User: The target is an N-acetyltransferase from the Terrabacteria group.

Target sequence: MNEIIALQKYENEAQLAKELIRGFWLAHGDYVITDEEAAENLAAWTDKGHVFYFILKEEIPIGFVHLGSRGAEVDWIEDLFVLPEYQGNGYGSHAIALVEAR

Starting nanobody, numbered sequentially like the target: QVQLVESGGGSVQAGGSLRLSCAASGTTSSIKAYGWFRQAPGKEREGVAALQTRNGNTYYADSVKGRFTVSLDNAKNTVYLQMNSLKPEDTALYYCAAALEASPHWDEERKYDYWGQGTQVTVSA

Computed backbone of the complex, before any changes:
Amino acid sequence: MNEIIALQKYENEAQLAKELIRGFWLAHGDYVITDEEAAENLAAWTDKGHVFYFILKEEIPIGFVHLGSRGAEVDWIEDLFVLPEYQGNGYGSHAIALVEAR
Amino acid sequence: QVQLVESGGGSVQAGGSLRLSCAASGTTSSIKAYGWFRQAPGKEREGVAALQTRNGNTYYADSVKGRFTVSLDNAKNTVYLQMNSLKPEDTALYYCAAALEASPHWDEERKYDYWGQGTQVTVSA
Repeated sequence: MNEIIALQKYENEAQLAKELIRGFWLAHGDYVITDEEAAENLAAWTDKGHVFYFILKEEIPIGFVHLGSRGAEVDWIEDLFVLPEYQGNGYGSHAIALVEAR
Repeated sequence: QVQLVESGGGSVQAGGSLRLSCAASGTTSSIKAYGWFRQAPGKEREGVAALQTRNGNTYYADSVKGRFTVSLDNAKNTVYLQMNSLKPEDTALYYCAAALEASPHWDEERKYDYWGQGTQVTVSA
């Protein structure tokens, strides 16, 4: 049960990450961002002081967690997103728990 | 290192208009979004309007839609809030904010990196 959700650190899965970022903007900003805009977000969220994790449900990517420090010594959750079709199941809360257990 | 200075606040009767200005200086090319926030006495600060610099997209709180317009003059690095059909409930201290990263969470204070000192808007019945 607790192993259903896992975090996978971003490495080079740019197309997958951008698809999730576009979903995030559509869900919260009611706007379809361009490929260039998505790439700009991804670059900022994987640069020094930032970490991007995929949220996996049984190895299926369902969202992400973006951690940042904004220059602080300790990272915190800057953004959390779960695709709409997976919301309402506690998966976001489980992802937060996995971040805190790191 | 960005500084923001608001101006244009004042007193006006209900139904009137005001235009707020926010002059940005410093490393303004790094700004990806501007936001306007307001805080009425005894209330939490709330997002009013925002503008994303890359695409010009704007966002508004439901309470101000159709009455307020946010715009940006890139040549002057100045963002404006045109406030029409003002109501007594619009009375508040208005703040300009700037973000170094664009976010669809345009009305969340934590997404903004720089803040002005505020300008008072008072709307009498």

Reply: All structures and outcomes here are computed predictions, not measurements.

User: I'm worried that Asn57Arg in the binder might wreck binding. Should I be?

Reply: No, predicted binding stays about the same. In CDR2, arginine keeps asparagine's contact with target Tyr31 and adds a hydrogen bond to the target's Asp30 backbone, without evident benefit. The starting design remains the template, meaning the best so far.

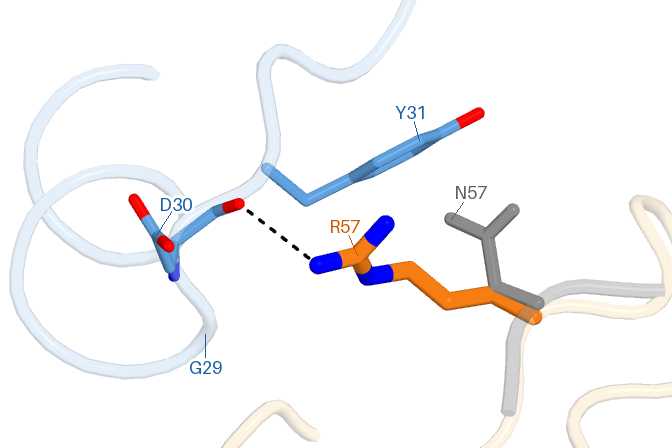
Asn57Arg beside target Asp30 and Tyr31, with the old side chain gray, the new one orange and target residues blue. Here and below, any dashes link polar atoms that lie close in one sampled model; the discussion ignores those that don't recur across predictions.

User: Does Tyr59Thr/Ser103Phe/Pro104Ile improve binding?

Reply: No, predicted binding is far worse. In the template, Tyr59 hydrogen-bonds to the backbone of target Gly29, Ser103 grazes target Trp25, and CDR3's Pro104 nestles against target Phe24, Trp25 and His28. The variant has no reliable pose, so the cause is unclear.

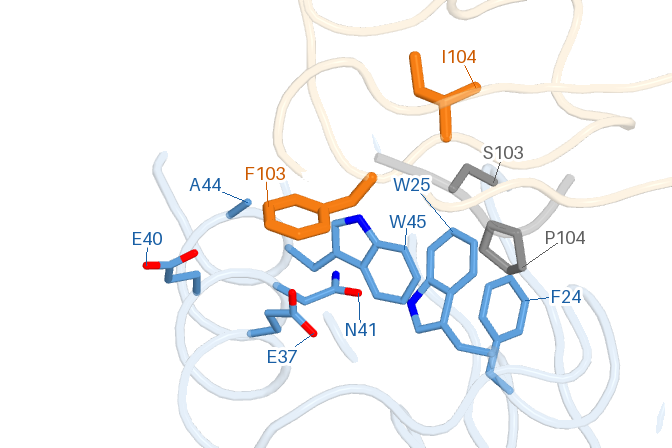
Ser103Phe and Pro104Ile near target Phe24, Trp25 and Asn41.

User: Explain what Glu101His/Pro104Leu does.

Reply: It severely impairs predicted binding, leaving no trustworthy placement. Binder Glu101 touches target Ala44 and hydrogen-bonds to target Trp45. Histidine may not reproduce that bond, while leucine lacks the proline ring that stiffens the loop.

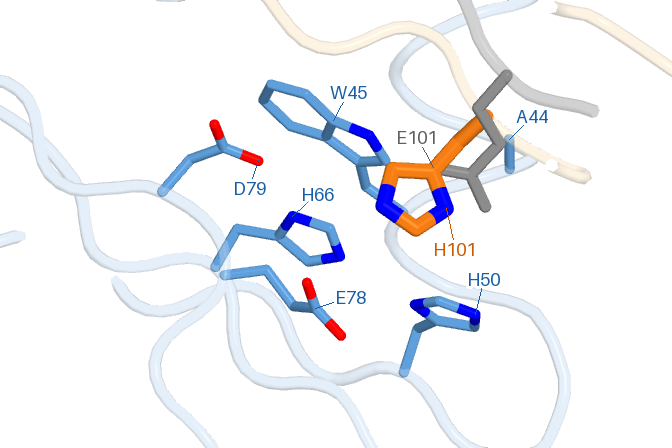
Glu101His near target Ala44 and Trp45.

User: Does Asn57Arg/Lys111Arg weaken or strengthen the grip?

Reply: It strengthens the predicted grip and becomes the template. Arg57 behaves as before. In CDR3, Arg111 keeps lysine's salt bridge with target Asp79 and hydrogen bond to the target's Glu78 backbone. Since Asn57Arg alone is neutral, Lys111Arg probably makes the difference, alone or jointly. Its broader charged group may suit these partners better.

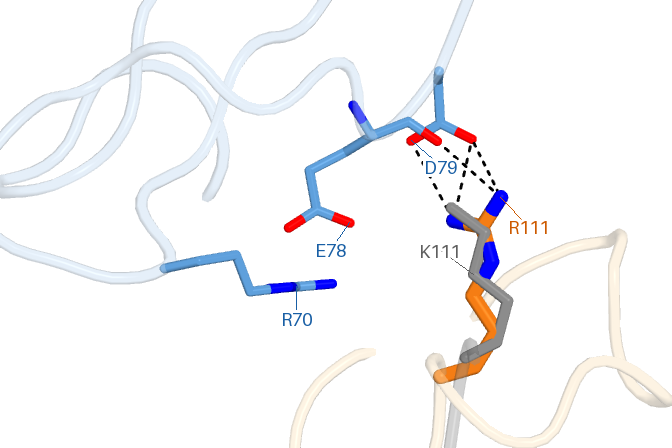
Lys111Arg beside target Glu78 and Asp79.

User: Is the binder improved by Arg110Trp?

Reply: It appears so in the prediction, and the mutation is kept. Binder Arg110 forms a salt bridge and hydrogen bond with target Glu78, but lies near the target's positive Arg70. Tryptophan simply rests against Glu78. Relieving repulsion while covering surface plausibly outweighs the lost bonds, even though binder Glu101 also loses its bond to target Trp45 and approaches the like-charged Glu78.

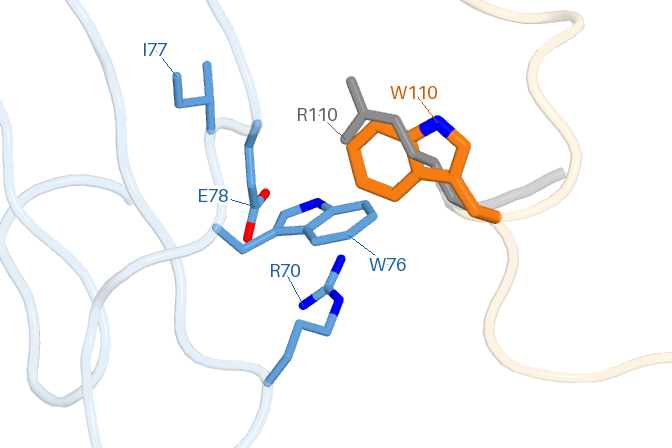
Arg110Trp among target Arg70, Trp76 and Glu78.

User: Assess whether Asn55Ser damages binding.

Reply: It doesn't; predicted binding is stable, and the template stays. In CDR2, asparagine hydrogen-bonds to target Tyr31 and Glu37, whereas the shorter serine only touches Tyr31. Binder Arg57 loses its bond to target Asp30, but binder Asp113 gains a salt bridge with target Arg70, perhaps compensating.

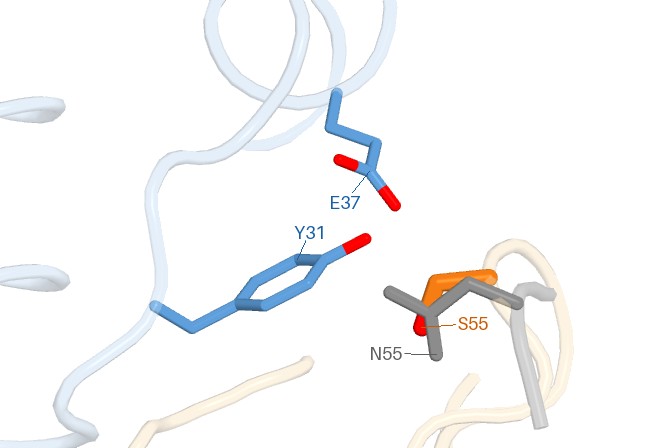
Asn55Ser beside target Tyr31 and Glu37.

User: Should I worry about Tyr59Trp/His105Phe?

Reply: No, it is expected to enhance binding, and both mutations are carried forward. Phe105 lies against target Phe24 and His28 as histidine does, and a less polar ring may suit them. Trp59 gives up tyrosine's contact with target Gly29 and only brushes target Tyr31. Binder Gln52 shifts from target Trp25 to Glu37, binder Arg57 trades target Asp30 for a salt bridge with Glu37, and binder Glu101 regains target Trp45. Neither mutation can be credited separately.

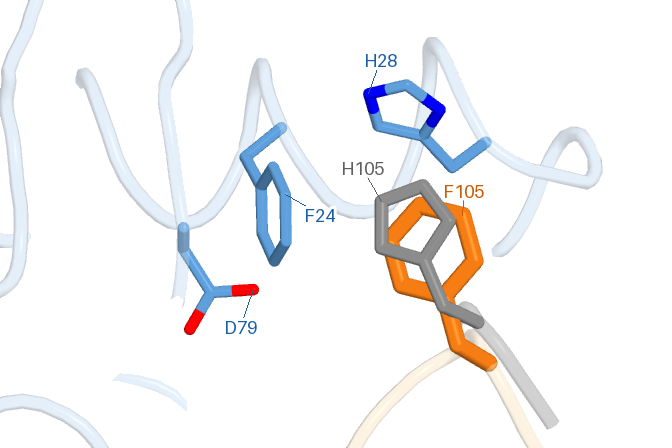
His105Phe beside target Phe24 and His28.

User: Does Asn55Thr/Ala102Gly/Trp106Ser improve binding?

Reply: No, computed binding drops sharply, with no dependable pose. In the template, Asn55 hydrogen-bonds to target Glu37, Ala102 touches target Trp25 and bonds through its backbone to target Asn41, and Trp106 contacts and hydrogen-bonds to target Tyr31. Shrinking both CDR3 residues may strip away packing and loosen the loop.

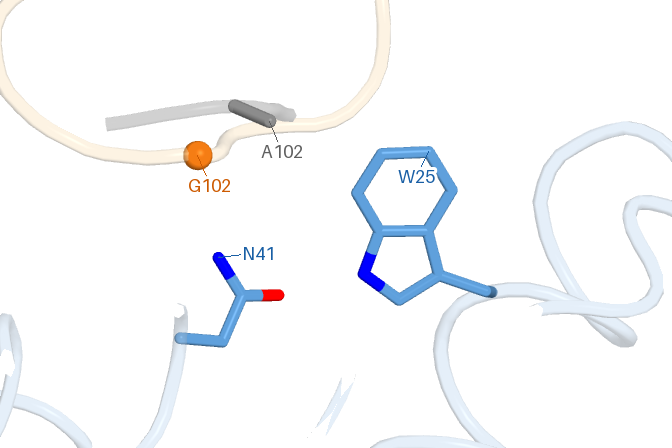
Ala102Gly, overlaid on the template's pose, near target Trp25 and Asn41.

User: Explain the effect of Phe105Arg/Arg111Glu.

Reply: It greatly impairs predicted binding, and the pose becomes uncertain. One mutation replaces the ring against target Phe24 and His28 with a charge. The other turns the binder's salt-bridge partner for target Asp79 into a like charge. Either could be costly.

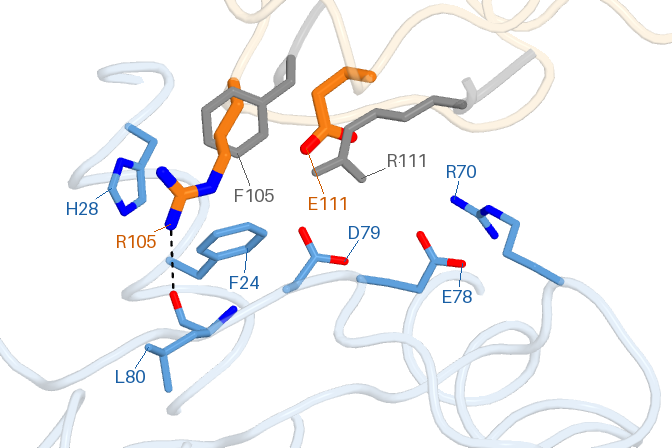
Phe105Arg and Arg111Glu near target Phe24, His28, Glu78 and Asp79.

User: Does Arg54Lys/Arg57Gly/Trp106Leu loosen or tighten the grip?

Reply: It loosens the modelled grip considerably, leaving no credible pose. The template's Arg54 and Arg57 form salt bridges with target Glu40 and Glu37, respectively. Lysine keeps the charge, but glycine cannot bridge, and leucine cannot make Trp106's hydrogen bond to target Tyr31. Their separate costs are unknown.

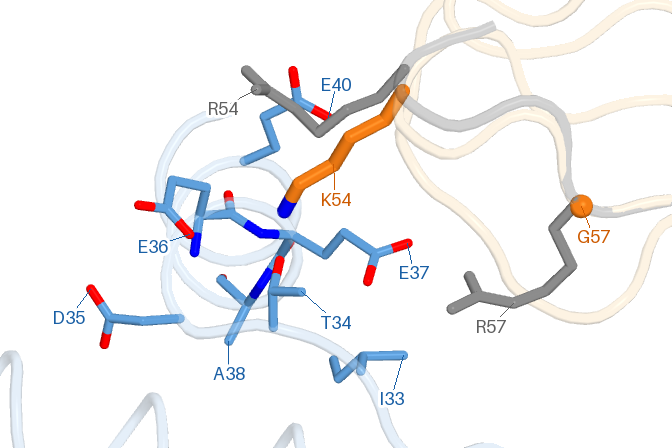
Arg54Lys and Arg57Gly, overlaid on the template's pose, near target Glu36, Glu37 and Glu40.

User: Is the binder improved by Gln52Arg/Arg54Ser/Asn55Ser?

Reply: The prediction says so, making this the new template. Where Gln52 only hydrogen-bonds to target Glu37, Arg52 forms salt bridges with target Glu37 and Glu40, plus hydrogen bonds to Asn41 and the Glu37 backbone. Ser54 swaps arginine's salt bridge with Glu40 for a hydrogen bond, and Ser55 still bonds to Glu37. Binder Trp106 shifts from target Tyr31 to Trp25. CDR2's positive charge seems better placed against this acidic helix, though this step isolates no mutation.

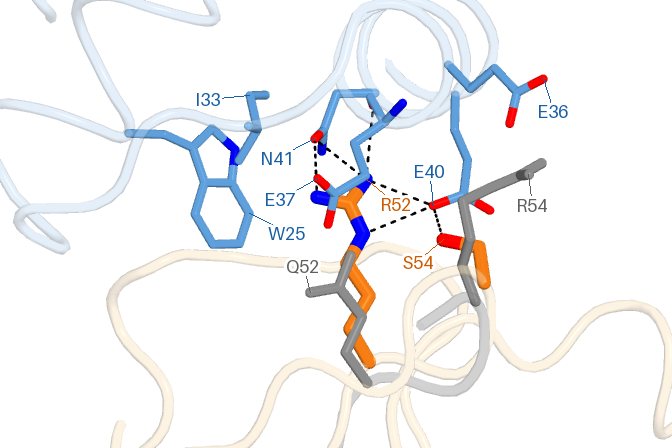
Gln52Arg and Arg54Ser near target Glu37, Glu40 and Asn41.

User: Assess whether Phe105Leu/Trp106Leu/Arg111Trp damages binding.

Reply: It does; predicted binding suffers badly, with no convincing placement. The leucines replace rings that meet target Phe24, His28 and Trp25, so greasiness alone may not suffice. However, Trp111 also cannot form arginine's salt bridge with target Asp79.

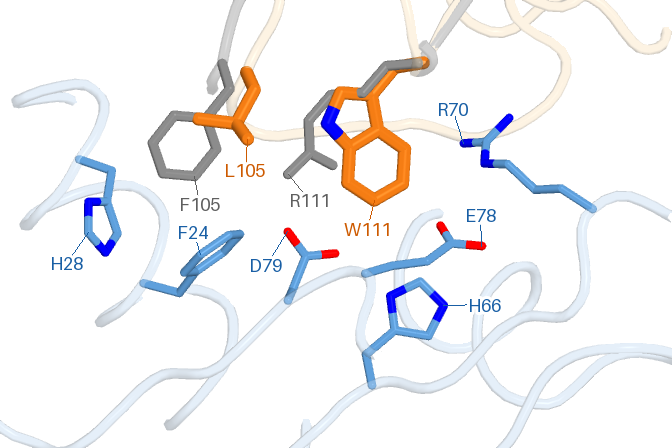
Phe105Leu and Arg111Trp, overlaid on the template's pose, near target Phe24, His28 and Asp79.

User: Might Glu101Gly/Pro104Ile wreck binding?

Reply: Yes, binding is predicted to worsen greatly, and the pose is unresolved. Although near the target's acidic Glu78 and Asp79, the template's Glu101 hydrogen-bonds to target Trp45 and forms a salt bridge with Arg70. Glycine offers neither, and isoleucine may fit proline's aromatic niche poorly.

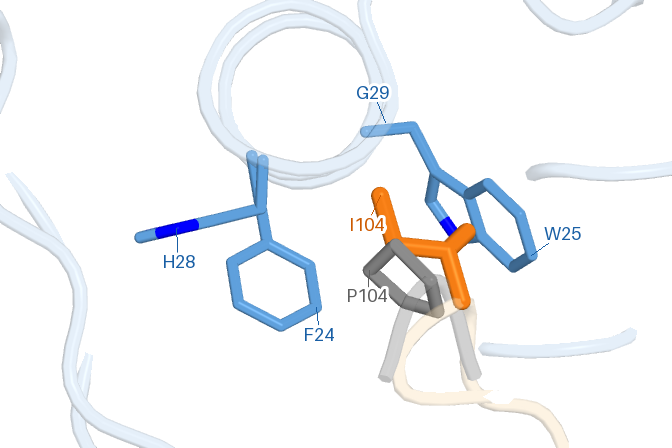
Pro104Ile, overlaid on the template's pose, near target Phe24, Trp25 and His28.

User: Does Glu101Trp/Phe105Thr improve binding?

Reply: No, predicted binding is much worse, without a reliable pose. Tryptophan lacks glutamate's charge for target Arg70, and threonine offers target Phe24 and His28 far less surface than phenylalanine. Either loss might explain it.

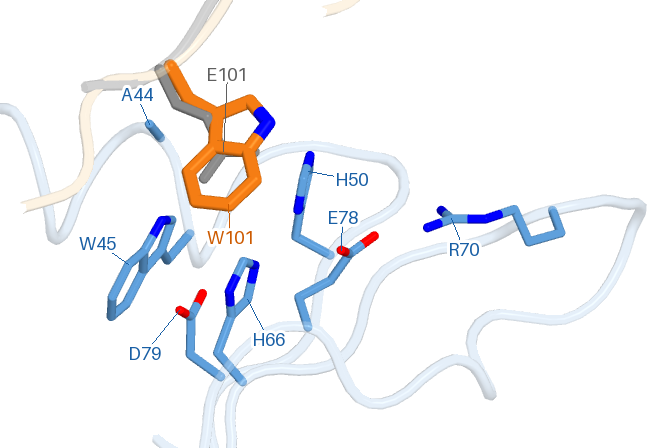
Glu101Trp near target Trp45, Arg70 and Asp79.

User: Explain what Glu101Tyr/Trp110Gly/Arg111Glu does.

Reply: It heavily impairs computed binding and leaves the placement uncertain. The mutations remove the charges that pair with target Arg70 and Asp79, along with the ring now covering target Arg70, Trp76 and Glu78. Together they probably dismantle the hold on that patch.

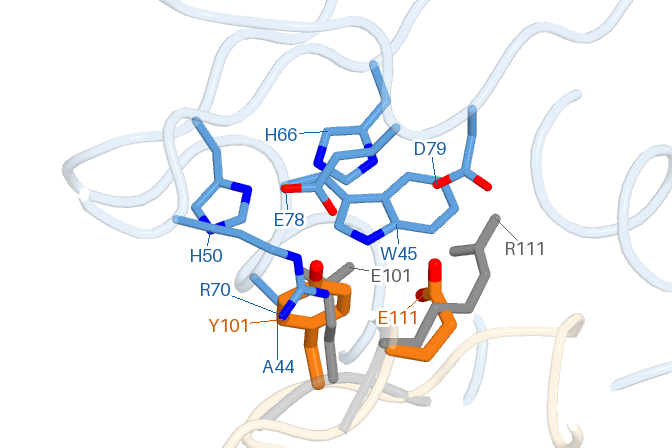
Glu101Tyr and Arg111Glu, overlaid on the template's pose, near target Trp45, Arg70 and Asp79.

User: Does Lys32Gln/Ser54Gly/Pro104Tyr weaken or strengthen the grip?

Reply: It greatly weakens the predicted grip, yielding no dependable pose. In the template, CDR1's Lys32 touches target Glu40, and Ser54 hydrogen-bonds to it. The mutations remove that charge and hydroxyl, while tyrosine may be too bulky for proline's place against target Phe24, Trp25 and His28.

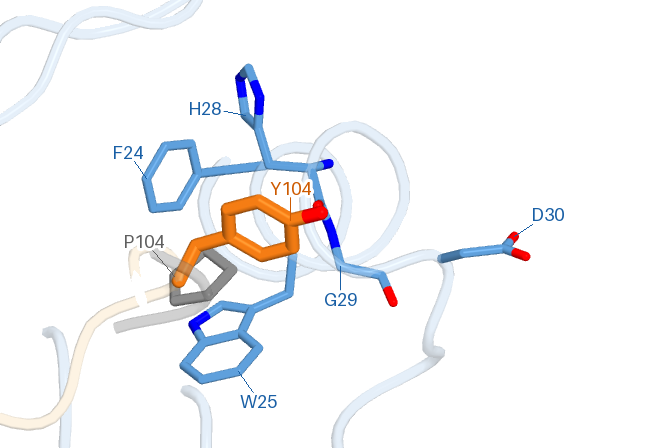
Pro104Tyr, overlaid on the template's pose, near target Phe24, Trp25 and His28.

User: Is the binder improved by Arg57Leu/Pro104Leu?

Reply: It appears not; predicted binding falls steeply, with no trustworthy pose. Leucine cannot keep Arg57's salt bridge with target Glu37, and the proline's fit against the target's rings is again at stake. Every step replacing Pro104 so far fares badly, though always alongside other mutations.

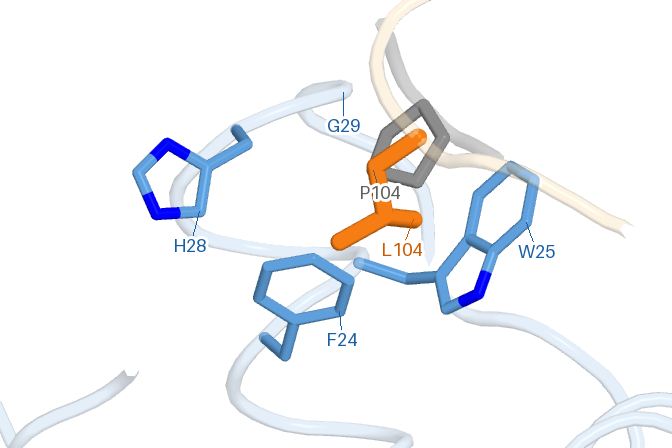
Pro104Leu, overlaid on the template's pose, near target Phe24, Trp25 and His28.

User: Which design is best overall?

Reply: The current template, carrying Gln52Arg/Arg54Ser/Asn55Ser/Asn57Arg/Tyr59Trp/His105Phe/Arg110Trp/Lys111Arg. It is predicted to bind far better than the start, with a confidently modelled interface.

Final sequence: QVQLVESGGGSVQAGGSLRLSCAASGTTSSIKAYGWFRQAPGKEREGVAALRTSSGRTWYADSVKGRFTVSLDNAKNTVYLQMNSLKPEDTALYYCAAALEASPFWDEEWRYDYWGQGTQVTVSA

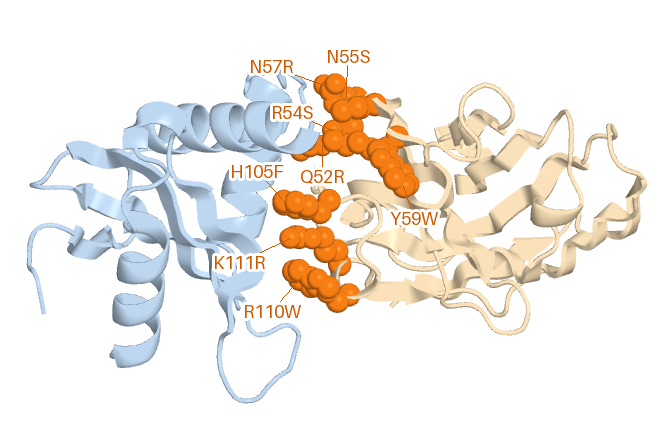
The final complex, with the target pale blue, the binder pale orange and side chains differing from the start as orange spheres.

User: What does this target want from a binder?

Reply: The predictions favor positive and small polar side chains in CDR2, facing the target's acidic helix: Arg52 reaching Glu37 and Glu40, Arg57 reaching Glu37, and serines at 54 and 55 supplying hydrogen bonds.

Against the target's aromatic Phe24, Trp25 and His28, they favor compact Ala102, rigid Pro104 and the rings of Phe105 and Trp106. Around target Arg70, Glu78 and Asp79, they favor tryptophan over arginine at binder position 110, arginine at 111 for Asp79, and glutamate at 101 for Arg70 and Trp45.

They argue against replacing the binder's Pro104 or Glu101, shrinking its CDR3 aromatics, or removing the positive charge at 111. These warnings come from combined mutations, so each position's importance remains an inference.